Client: What is the target?

Consultant: It is an SH3b domain-containing protein from Streptomyces.

Client: Here are the sequences, with each antibody chain numbered sequentially.

Target: MQLRAPARMAATAVLALSVTAGLAVTTAPTARAAQMPCKPRVYYKINTSGVNFRTGPSTSYASKGLLYKGDWGKKIATKGSWIKLRLGQKSRTGLAKNTTGWVAKKYAYDCVPLQLD

Starting Fv: VH: DVQLQESGPSLVKPSQTLSLTCSVTGDSIKNNEWSWIRKFPGNRLEYMGYVDPSGETDYNPSLKSRISITRDTSKNQYYLDLNSVTTEDTATYYCANFLKFYWGQGTLVTVSA VL: DIVLTQSPATLSVTPGNSVSLSCRASQSVDYDLHWYQQKSHESPRLLIKYASTRASGIPSRFRGRGRGTRFRLSINSVETEDFGMYFCQQSNELPFTFGGGTKLEIK

Here is the predicted structure of the unmutated complex.
Amino acid sequence: MQLRAPARMAATAVLALSVTAGLAVTTAPTARAAQMPCKPRVYYKINTSGVNFRTGPSTSYASKGLLYKGDWGKKIATKGSWIKLRLGQKSRTGLAKNTTGWVAKKYAYDCVPLQLD
Amino acid sequence: DVQLQESGPSLVKPSQTLSLTCSVTGDSIKNNEWSWIRKFPGNRLEYMGYVDPSGETDYNPSLKSRISITRDTSKNQYYLDLNSVTTEDTATYYCANFLKFYWGQGTLVTVSA
Amino acid sequence: DIVLTQSPATLSVTPGNSVSLSCRASQSVDYDLHWYQQKSHESPRLLIKYASTRASGIPSRFRGRGRGTRFRLSINSVETEDFGMYFCQQSNELPFTFGGGTKLEIK
Repeated sequence: MQLRAPARMAATAVLALSVTAGLAVTTAPTARAAQMPCKPRVYYKINTSGVNFRTGPSTSYASKGLLYKGDWGKKIATKGSWIKLRLGQKSRTGLAKNTTGWVAKKYAYDCVPLQLD
Repeated sequence: DVQLQESGPSLVKPSQTLSLTCSVTGDSIKNNEWSWIRKFPGNRLEYMGYVDPSGETDYNPSLKSRISITRDTSKNQYYLDLNSVTTEDTATYYCANFLKFYWGQGTLVTVSA
Repeated sequence: DIVLTQSPATLSVTPGNSVSLSCRASQSVDYDLHWYQQKSHESPRLLIKYASTRASGIPSRFRGRGRGTRFRLSINSVETEDFGMYFCQQSNELPFTFGGGTKLEIK
């Protein structure tokens, strides 16, 4: 497993702040460009950080980069315990929207009601 | 307003390479998955393979190493090459997308001596 | 490969009556089952995607249901333009596969 994560850049928790500028009005909550669709039930969210996005459906295939919690995509196909996703937005590590790759299915969760982070 | 149009020869001799072009208008091919499908006489449909936005391909194992799908994003076209054809490869060939469900009009290719 | 078995192979119906077409998968395809209509000399026309969602422009008389291995396409009050071939297709697992089709014809 290759851990060349470019960063664990603490960019952007979403935080709905209504705190006065007593100063730590830090960063406004980060607006994410697109919410993951729920219908039809073919959209999957990565719920574990540091997941390899691979060129094929096993750990022997090269990684294109890492996906992090909150990255999501549309299921294109499955093979065994692997799922191929087409990213629905730019990943947290900069993989472009529509990049495809395989992840182990155990790290990809389908469209369930979410408790927002 | 997205249109897919197949083009290429309608007659190919056995042992030759069947080469087809899909021209796409109304959308850019670089951000989507683009497939080839064929329909044999007798109405059997077969998925042949696709090329994805990363340039990677998936091929139906039934075609083994005979198939190649490529693309040219500057021309907004993608291509099918099927090597070593036999009369069993006679079919109507379609370009298609299975995420947005686009289909071309289809082109009949006959493999005959 | 996932085998999709469609039944019946041919279905004869008088316009105005309703029909139901079956597609059975050899293993679960979850909701990733799509229905197409194909008339002579035309490309396939998407009717239903992901088991139950009608494609844009498809009349409400077409309805899909199912999950896993058993799927049905219902056509309420068949109209004359509905006659032709109907195929199911799965996109759950590579390679994608199609059913053998059901011909809907006038009785």

Which site are we considering?

Consultant: It centers on the strand running from K74 to K79, with nearby strand residues such as K64, K84, R86 and W102, and loops around P40 and P57. Target residues have no prefix, while H: and L: mark the binder's heavy and light chains. Every structure and binding effect here is a model's prediction, not a measurement. The starting Fv has no reliable pose on the target.

Client: What does H:S54→D/H:E56→D/L:N92→D do, in CDR-H2 and CDR-L3?

Consultant: Computed binding goes down against the start. The design adds negative charge, but it has no dependable pose, so contacts cannot explain the drop.

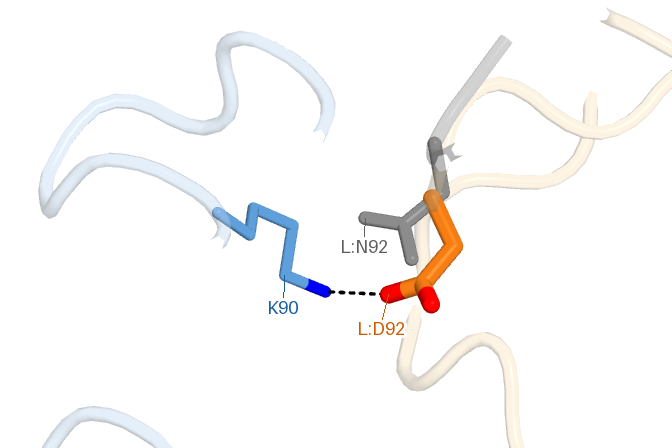
L:N92→D near target K90, with the old side chain in gray, the new one in orange and target residues in blue. Dashes in these pictures mark polar contacts in a single prediction; the description keeps to bonds found in a majority of the models.

Client: And H:Y50→P/H:P53→V/L:Y31→P, in CDR-H2 and CDR-L1?

Consultant: It underperforms the start in silico, again without a clear placement. Moving prolines and removing aromatic rings could reshape these loops, but no single substitution can be blamed.

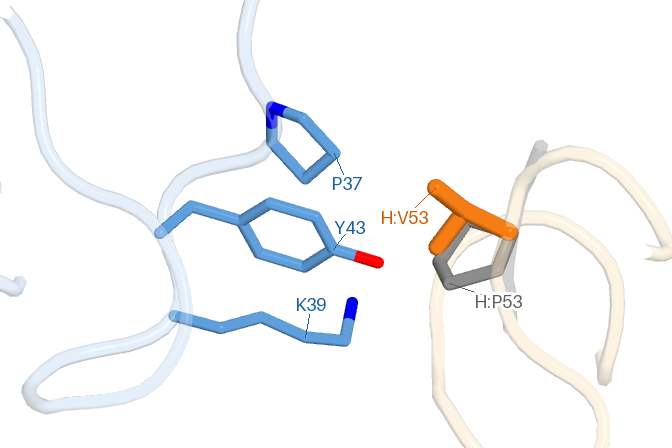
H:P53→V with target P37, K39 and Y43.

Client: What about L:Y50→K, in CDR-L2?

Consultant: Predicted affinity is lower. An aromatic ring gives way to a flexible, positive side chain, and the binding position stays uncertain.

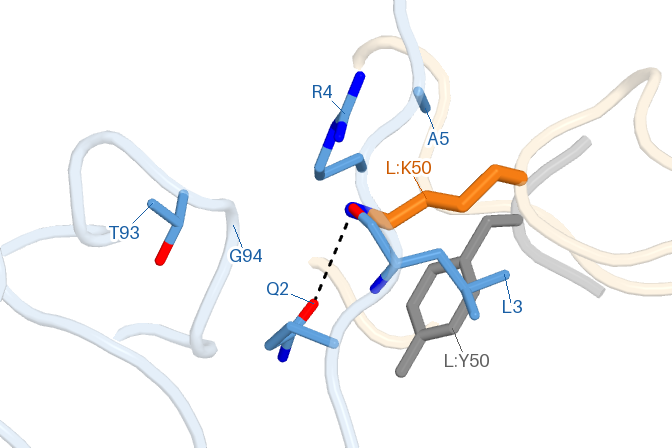
L:Y50→K with target residues including L3, R4 and T93.

Client: How does H:S54→D fare alone?

Consultant: It is predicted to bind more weakly than the start. One added carboxylate in CDR-H2 does not settle this Fv onto the target.

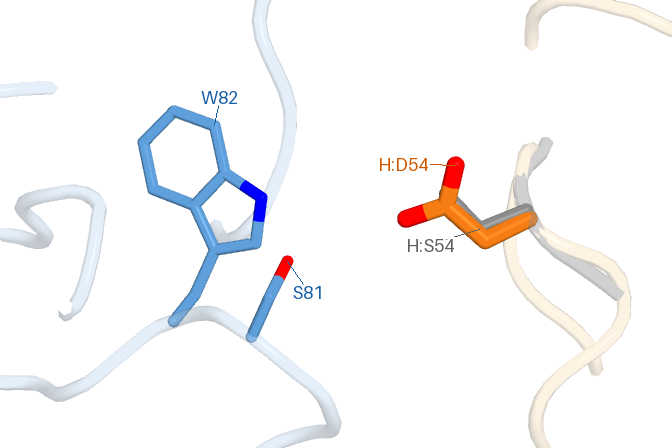
H:S54→D beside target S81 and W82.

Client: And H:D52→Y, in the same loop?

Consultant: The calculation disfavors it. A small acid becomes a large aromatic, with no trustworthy contacts to compare.

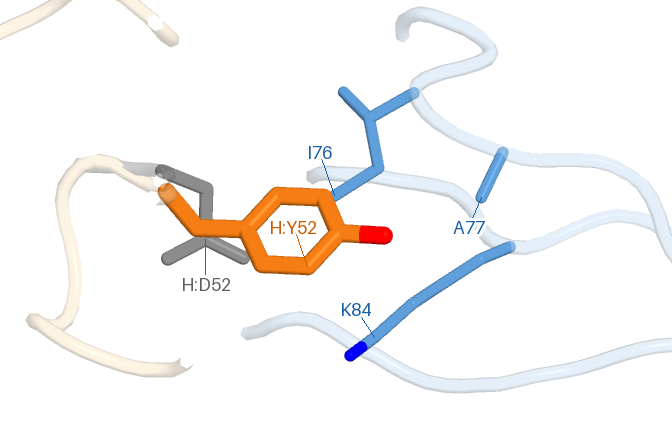
H:D52→Y with target I76, A77 and K84.

Client: What happens with L:E93→W, in CDR-L3?

Consultant: Computed binding goes down. Tryptophan offers a broad packing surface at the cost of a negative charge, but no convincing complex emerges.

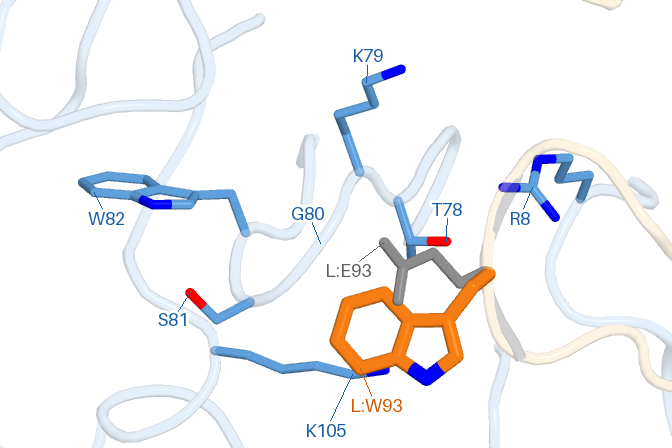
L:E93→W with target residues including T78, K79 and W82.

Client: And L:E93→F?

Consultant: This also underperforms the start in silico, with its pose unresolved. Both aromatics remove the glutamate, which may be their shared cost.

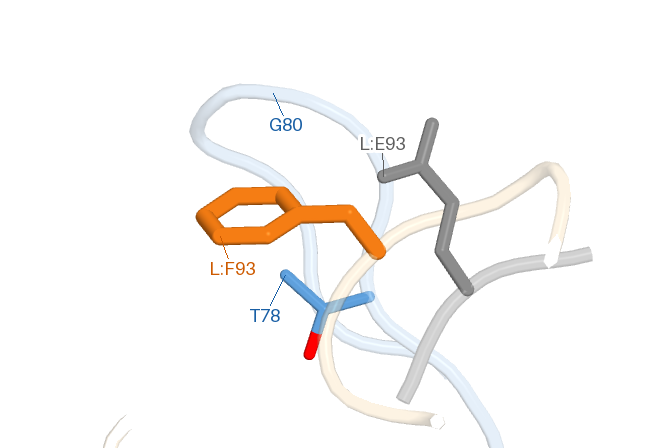
L:E93→F beside target T78 and G80.

Client: What about H:S54→T?

Consultant: Predicted affinity is lower. Threonine keeps the hydroxyl and adds a methyl group, and the uncertain structure offers no explanation.

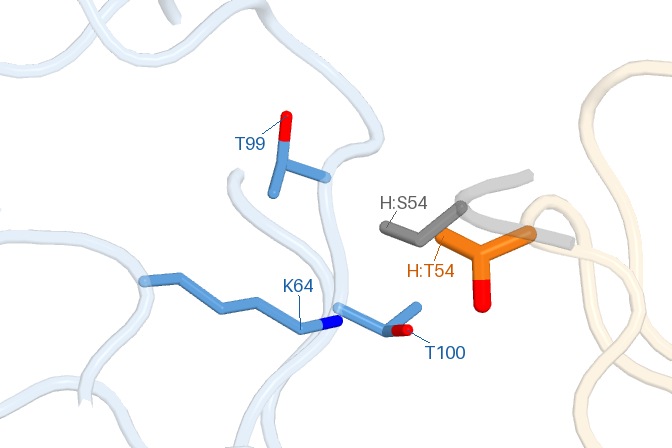
H:S54→T with target K64, T99 and T100.

Client: How about H:P53→R?

Consultant: It is disfavored by the calculation. Arginine removes a backbone constraint from CDR-H2 and adds positive charge, but without a firm pose I cannot say which matters.

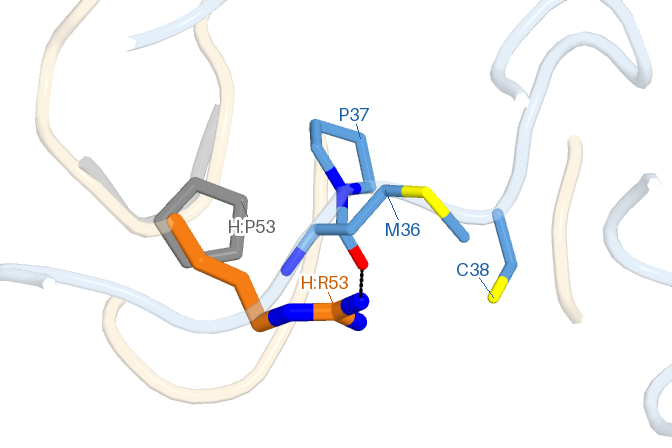
H:P53→R with target M36, P37 and C38.

Client: And H:D52→S/H:S54→Y/H:E56→R together?

Consultant: That design is predicted to bind more weakly. CDR-H2 loses two acids and gains an arginine, plausibly a poor match for a site rich in lysine, though no reliable contacts confirm it.

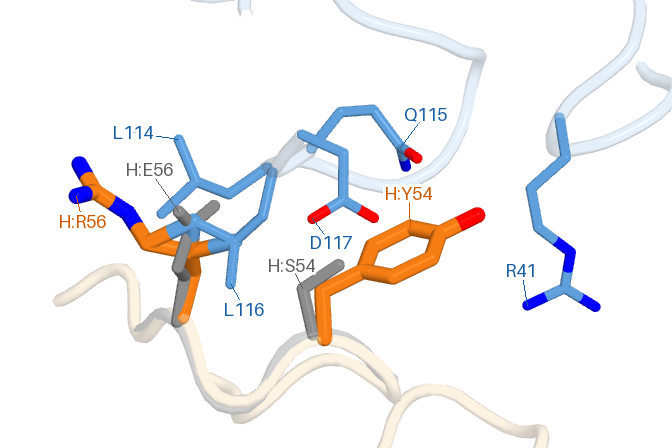
H:S54→Y/H:E56→R with target residues including R41, L116 and D117.

Client: What does L:D32→W do, in CDR-L1?

Consultant: Computed binding goes down, so the start remains the best design so far. Once more, trading an acid for an aromatic leaves the placement in doubt.

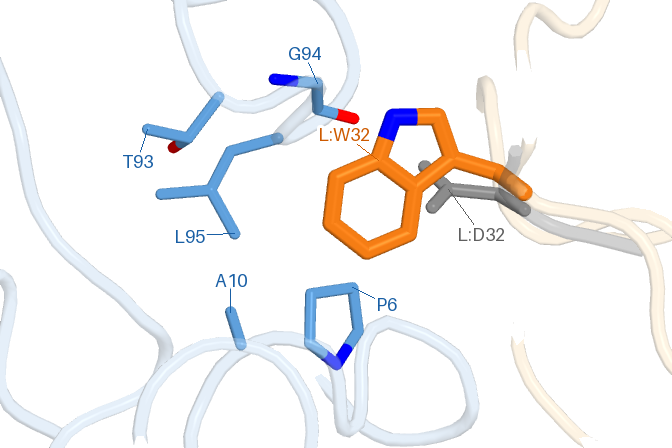
L:D32→W with target residues including P6, A10 and L95.

Client: And H:K100→N, in CDR-H3?

Consultant: Predicted affinity is far higher, and this becomes the best design so far. The Fv now has a credible pose, in which H:N100 only grazes K74. So slight a contact hardly explains the gain. More likely, the old lysine repels K74 or crowds that spot, and a shorter, neutral side chain lets the rest of the interface form.

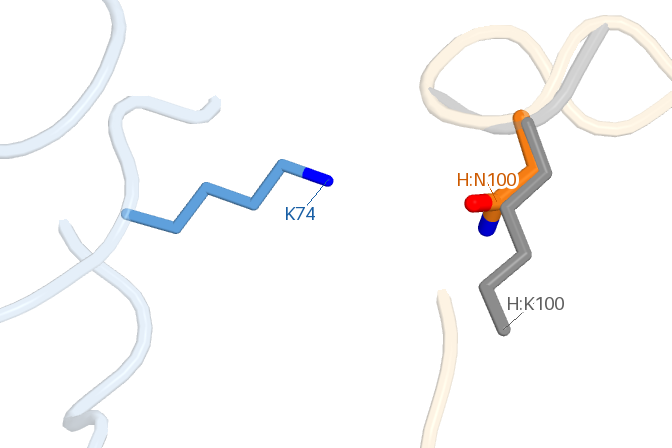
H:K100→N beside target K74.

Client: On that background, what about H:E33→I/H:D58→Q/L:N92→W?

Consultant: It is predicted to bind far more weakly, and the pose is lost. In the best design so far, H:E33 in CDR-H1 rests against I76 and R86 and forms a salt bridge with R86, while H:D58 in CDR-H2 just brushes K79. L:N92 hydrogen-bonds to K75 and, through its backbone, to T78. Isoleucine cannot pair with arginine, glutamine removes another charge, and tryptophan may be too bulky. Any of these could contribute.

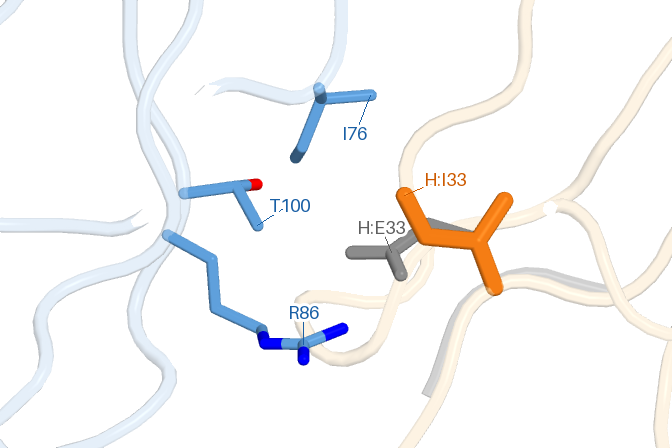
H:E33→I with target I76, R86 and T100.

Client: What about L:N92→D by itself?

Consultant: It outperforms the best design so far in silico and is carried forward with H:N100. The hydrogen bond to K75 becomes a salt bridge, the backbone bonds to T78 persist, and the side chain also hydrogen-bonds to T78. Aspartate has nearly asparagine's shape, so it probably adds attraction without needing more room. The pose shifts too, bringing L:D30 near the like-charged D110. The earlier design containing this substitution had different companions and no defined interface, so context seems to matter.

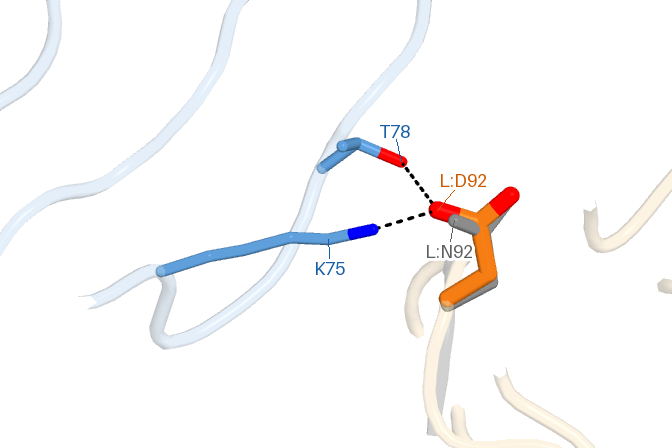
L:N92→D with target K75 and T78.

Client: And H:S54→D/H:E56→F/H:L99→E, in CDR-H2 and CDR-H3?

Consultant: Computed binding goes up, and all three are kept in the new best design so far. H:S54 hydrogen-bonds to K64 and T100, whereas H:D54 lies against T55 and K64 and forms a salt bridge with K64. H:F56 gives up the glutamate's salt bridges with K64 and K84 to nestle against G56, P57, Y61 and W102, a largely nonpolar patch suited to a ring. H:E99 keeps the leucine's packing on K74 and I76, extends it to R86, and pairs its charge with K74 and R86.

Elsewhere, H:E33 gains packing and a salt bridge with K84 but stops packing on R86, and H:N31 loses touch with N98. The lysines released by H:E56 thus have other acidic partners, which may make the ring affordable. No substitution earns the credit alone.

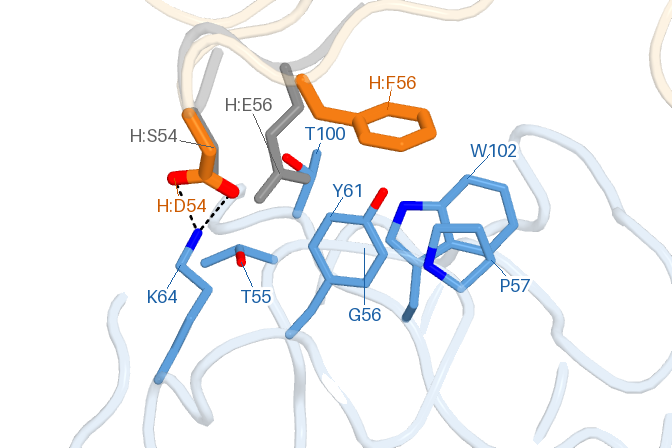
H:E56→F/H:S54→D with target residues including P57, Y61, K64 and W102.

Client: What does H:Y50→E do?

Consultant: The calculation strongly disfavors it, and no reliable pose remains. This CDR-H2 tyrosine makes only glancing contact with K84 and W102, which does not account for so large a drop. It may support the neighboring loops, or glutamate may sit too close to the binder's other acids. A nearby lysine does not guarantee that an acid helps.

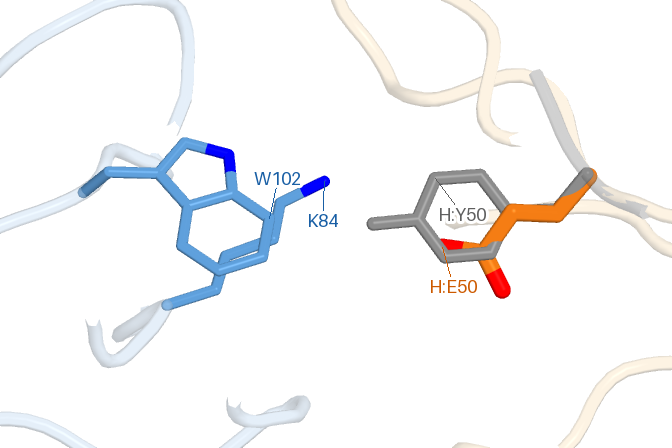
H:Y50→E beside target K84 and W102.

Client: And H:D54→T/L:D92→L/L:E93→Y?

Consultant: Predicted affinity is far lower, and the placement becomes uncertain. The substitutions remove the carboxylates that pair H:D54 with K64 and L:D92 with K75, along with the L:E93 side chain that hydrogen-bonds to T78 and the backbone of G80. Losing polar anchors on both chains is a likely cause, though their shares cannot be separated.

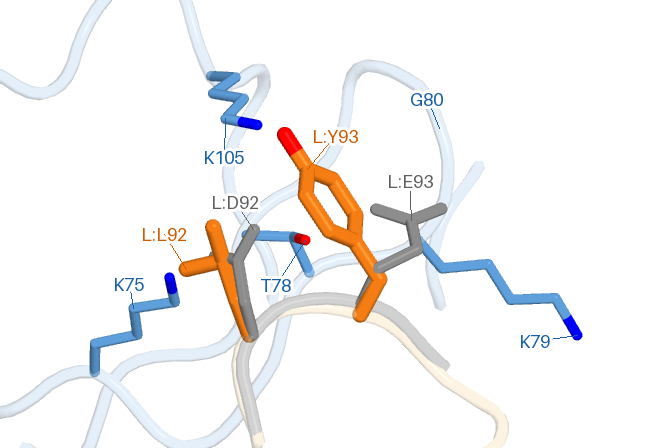
L:D92→L/L:E93→Y with target residues including K75, T78 and G80.

Client: What about H:D54→I alone?

Consultant: It underperforms the best design so far by a wide margin in silico, with no dependable pose. Isoleucine cannot replace the salt bridge to K64, and its branched, nonpolar shape may fit badly beside T55. Serine also supports a pose here once H:N100 is present, so the position may need a small polar residue more than a charge as such. On the starting Fv, even aspartate does not help.

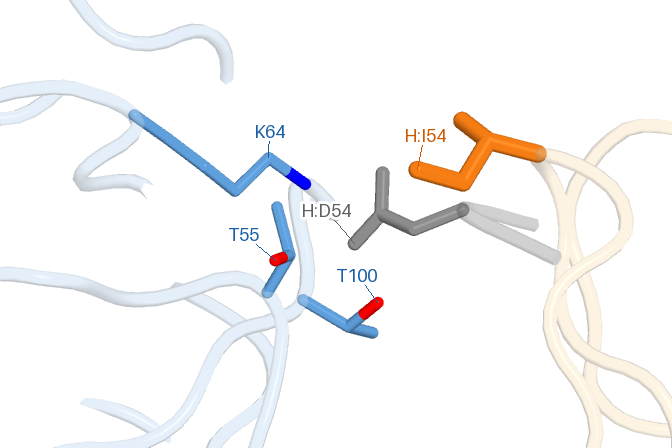
H:D54→I with target T55, K64 and T100.

Client: Which design is best overall?

Consultant: The one carrying H:S54→D/H:E56→F/H:L99→E/H:K100→N/L:N92→D. It is predicted to bind far more tightly than the start, with a well-defined modelled interface.

Its sequence: VH: DVQLQESGPSLVKPSQTLSLTCSVTGDSIKNNEWSWIRKFPGNRLEYMGYVDPDGFTDYNPSLKSRISITRDTSKNQYYLDLNSVTTEDTATYYCANFENFYWGQGTLVTVSA VL: DIVLTQSPATLSVTPGNSVSLSCRASQSVDYDLHWYQQKSHESPRLLIKYASTRASGIPSRFRGRGRGTRFRLSINSVETEDFGMYFCQQSDELPFTFGGGTKLEIK

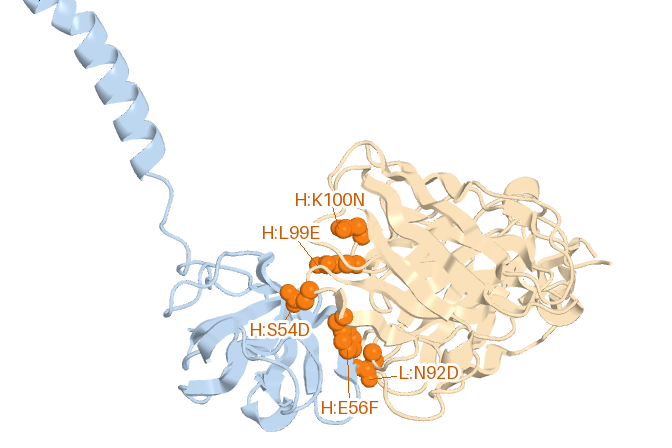
The whole final complex, with the target in pale blue, the binder in pale orange and side chains that differ from the start as orange spheres.

Client: So what does this target want from a binder?

Consultant: The predictions favor acids placed to meet its basic residues. H:E33 pairs with K84 and R86, H:D52 with K84, H:D54 with K64, H:D58 with K79, and H:E99 with K74 and R86. On the light chain, L:D32 and L:D92 share K75.

CDR-L3 holds the central strand through backbone hydrogen bonds from L:D92 and L:L94 to T78, helped by the polar L:E93. Nonpolar side chains suit the patches between the charges: H:F56 by P57, Y61 and W102, L:L94 and L:F96 over A77, and L:Y50 against P40 and V42. Many of these roles rest on modelled contacts alone.

The clearest single-substitution gains in computed binding come from neutral asparagine at H:100 and, after that, aspartate at L:92. The predictions argue against lysine at H:100, isoleucine at H:54, glutamate in place of H:Y50, and trading the interface acids that flank the central strand for bulky nonpolar residues.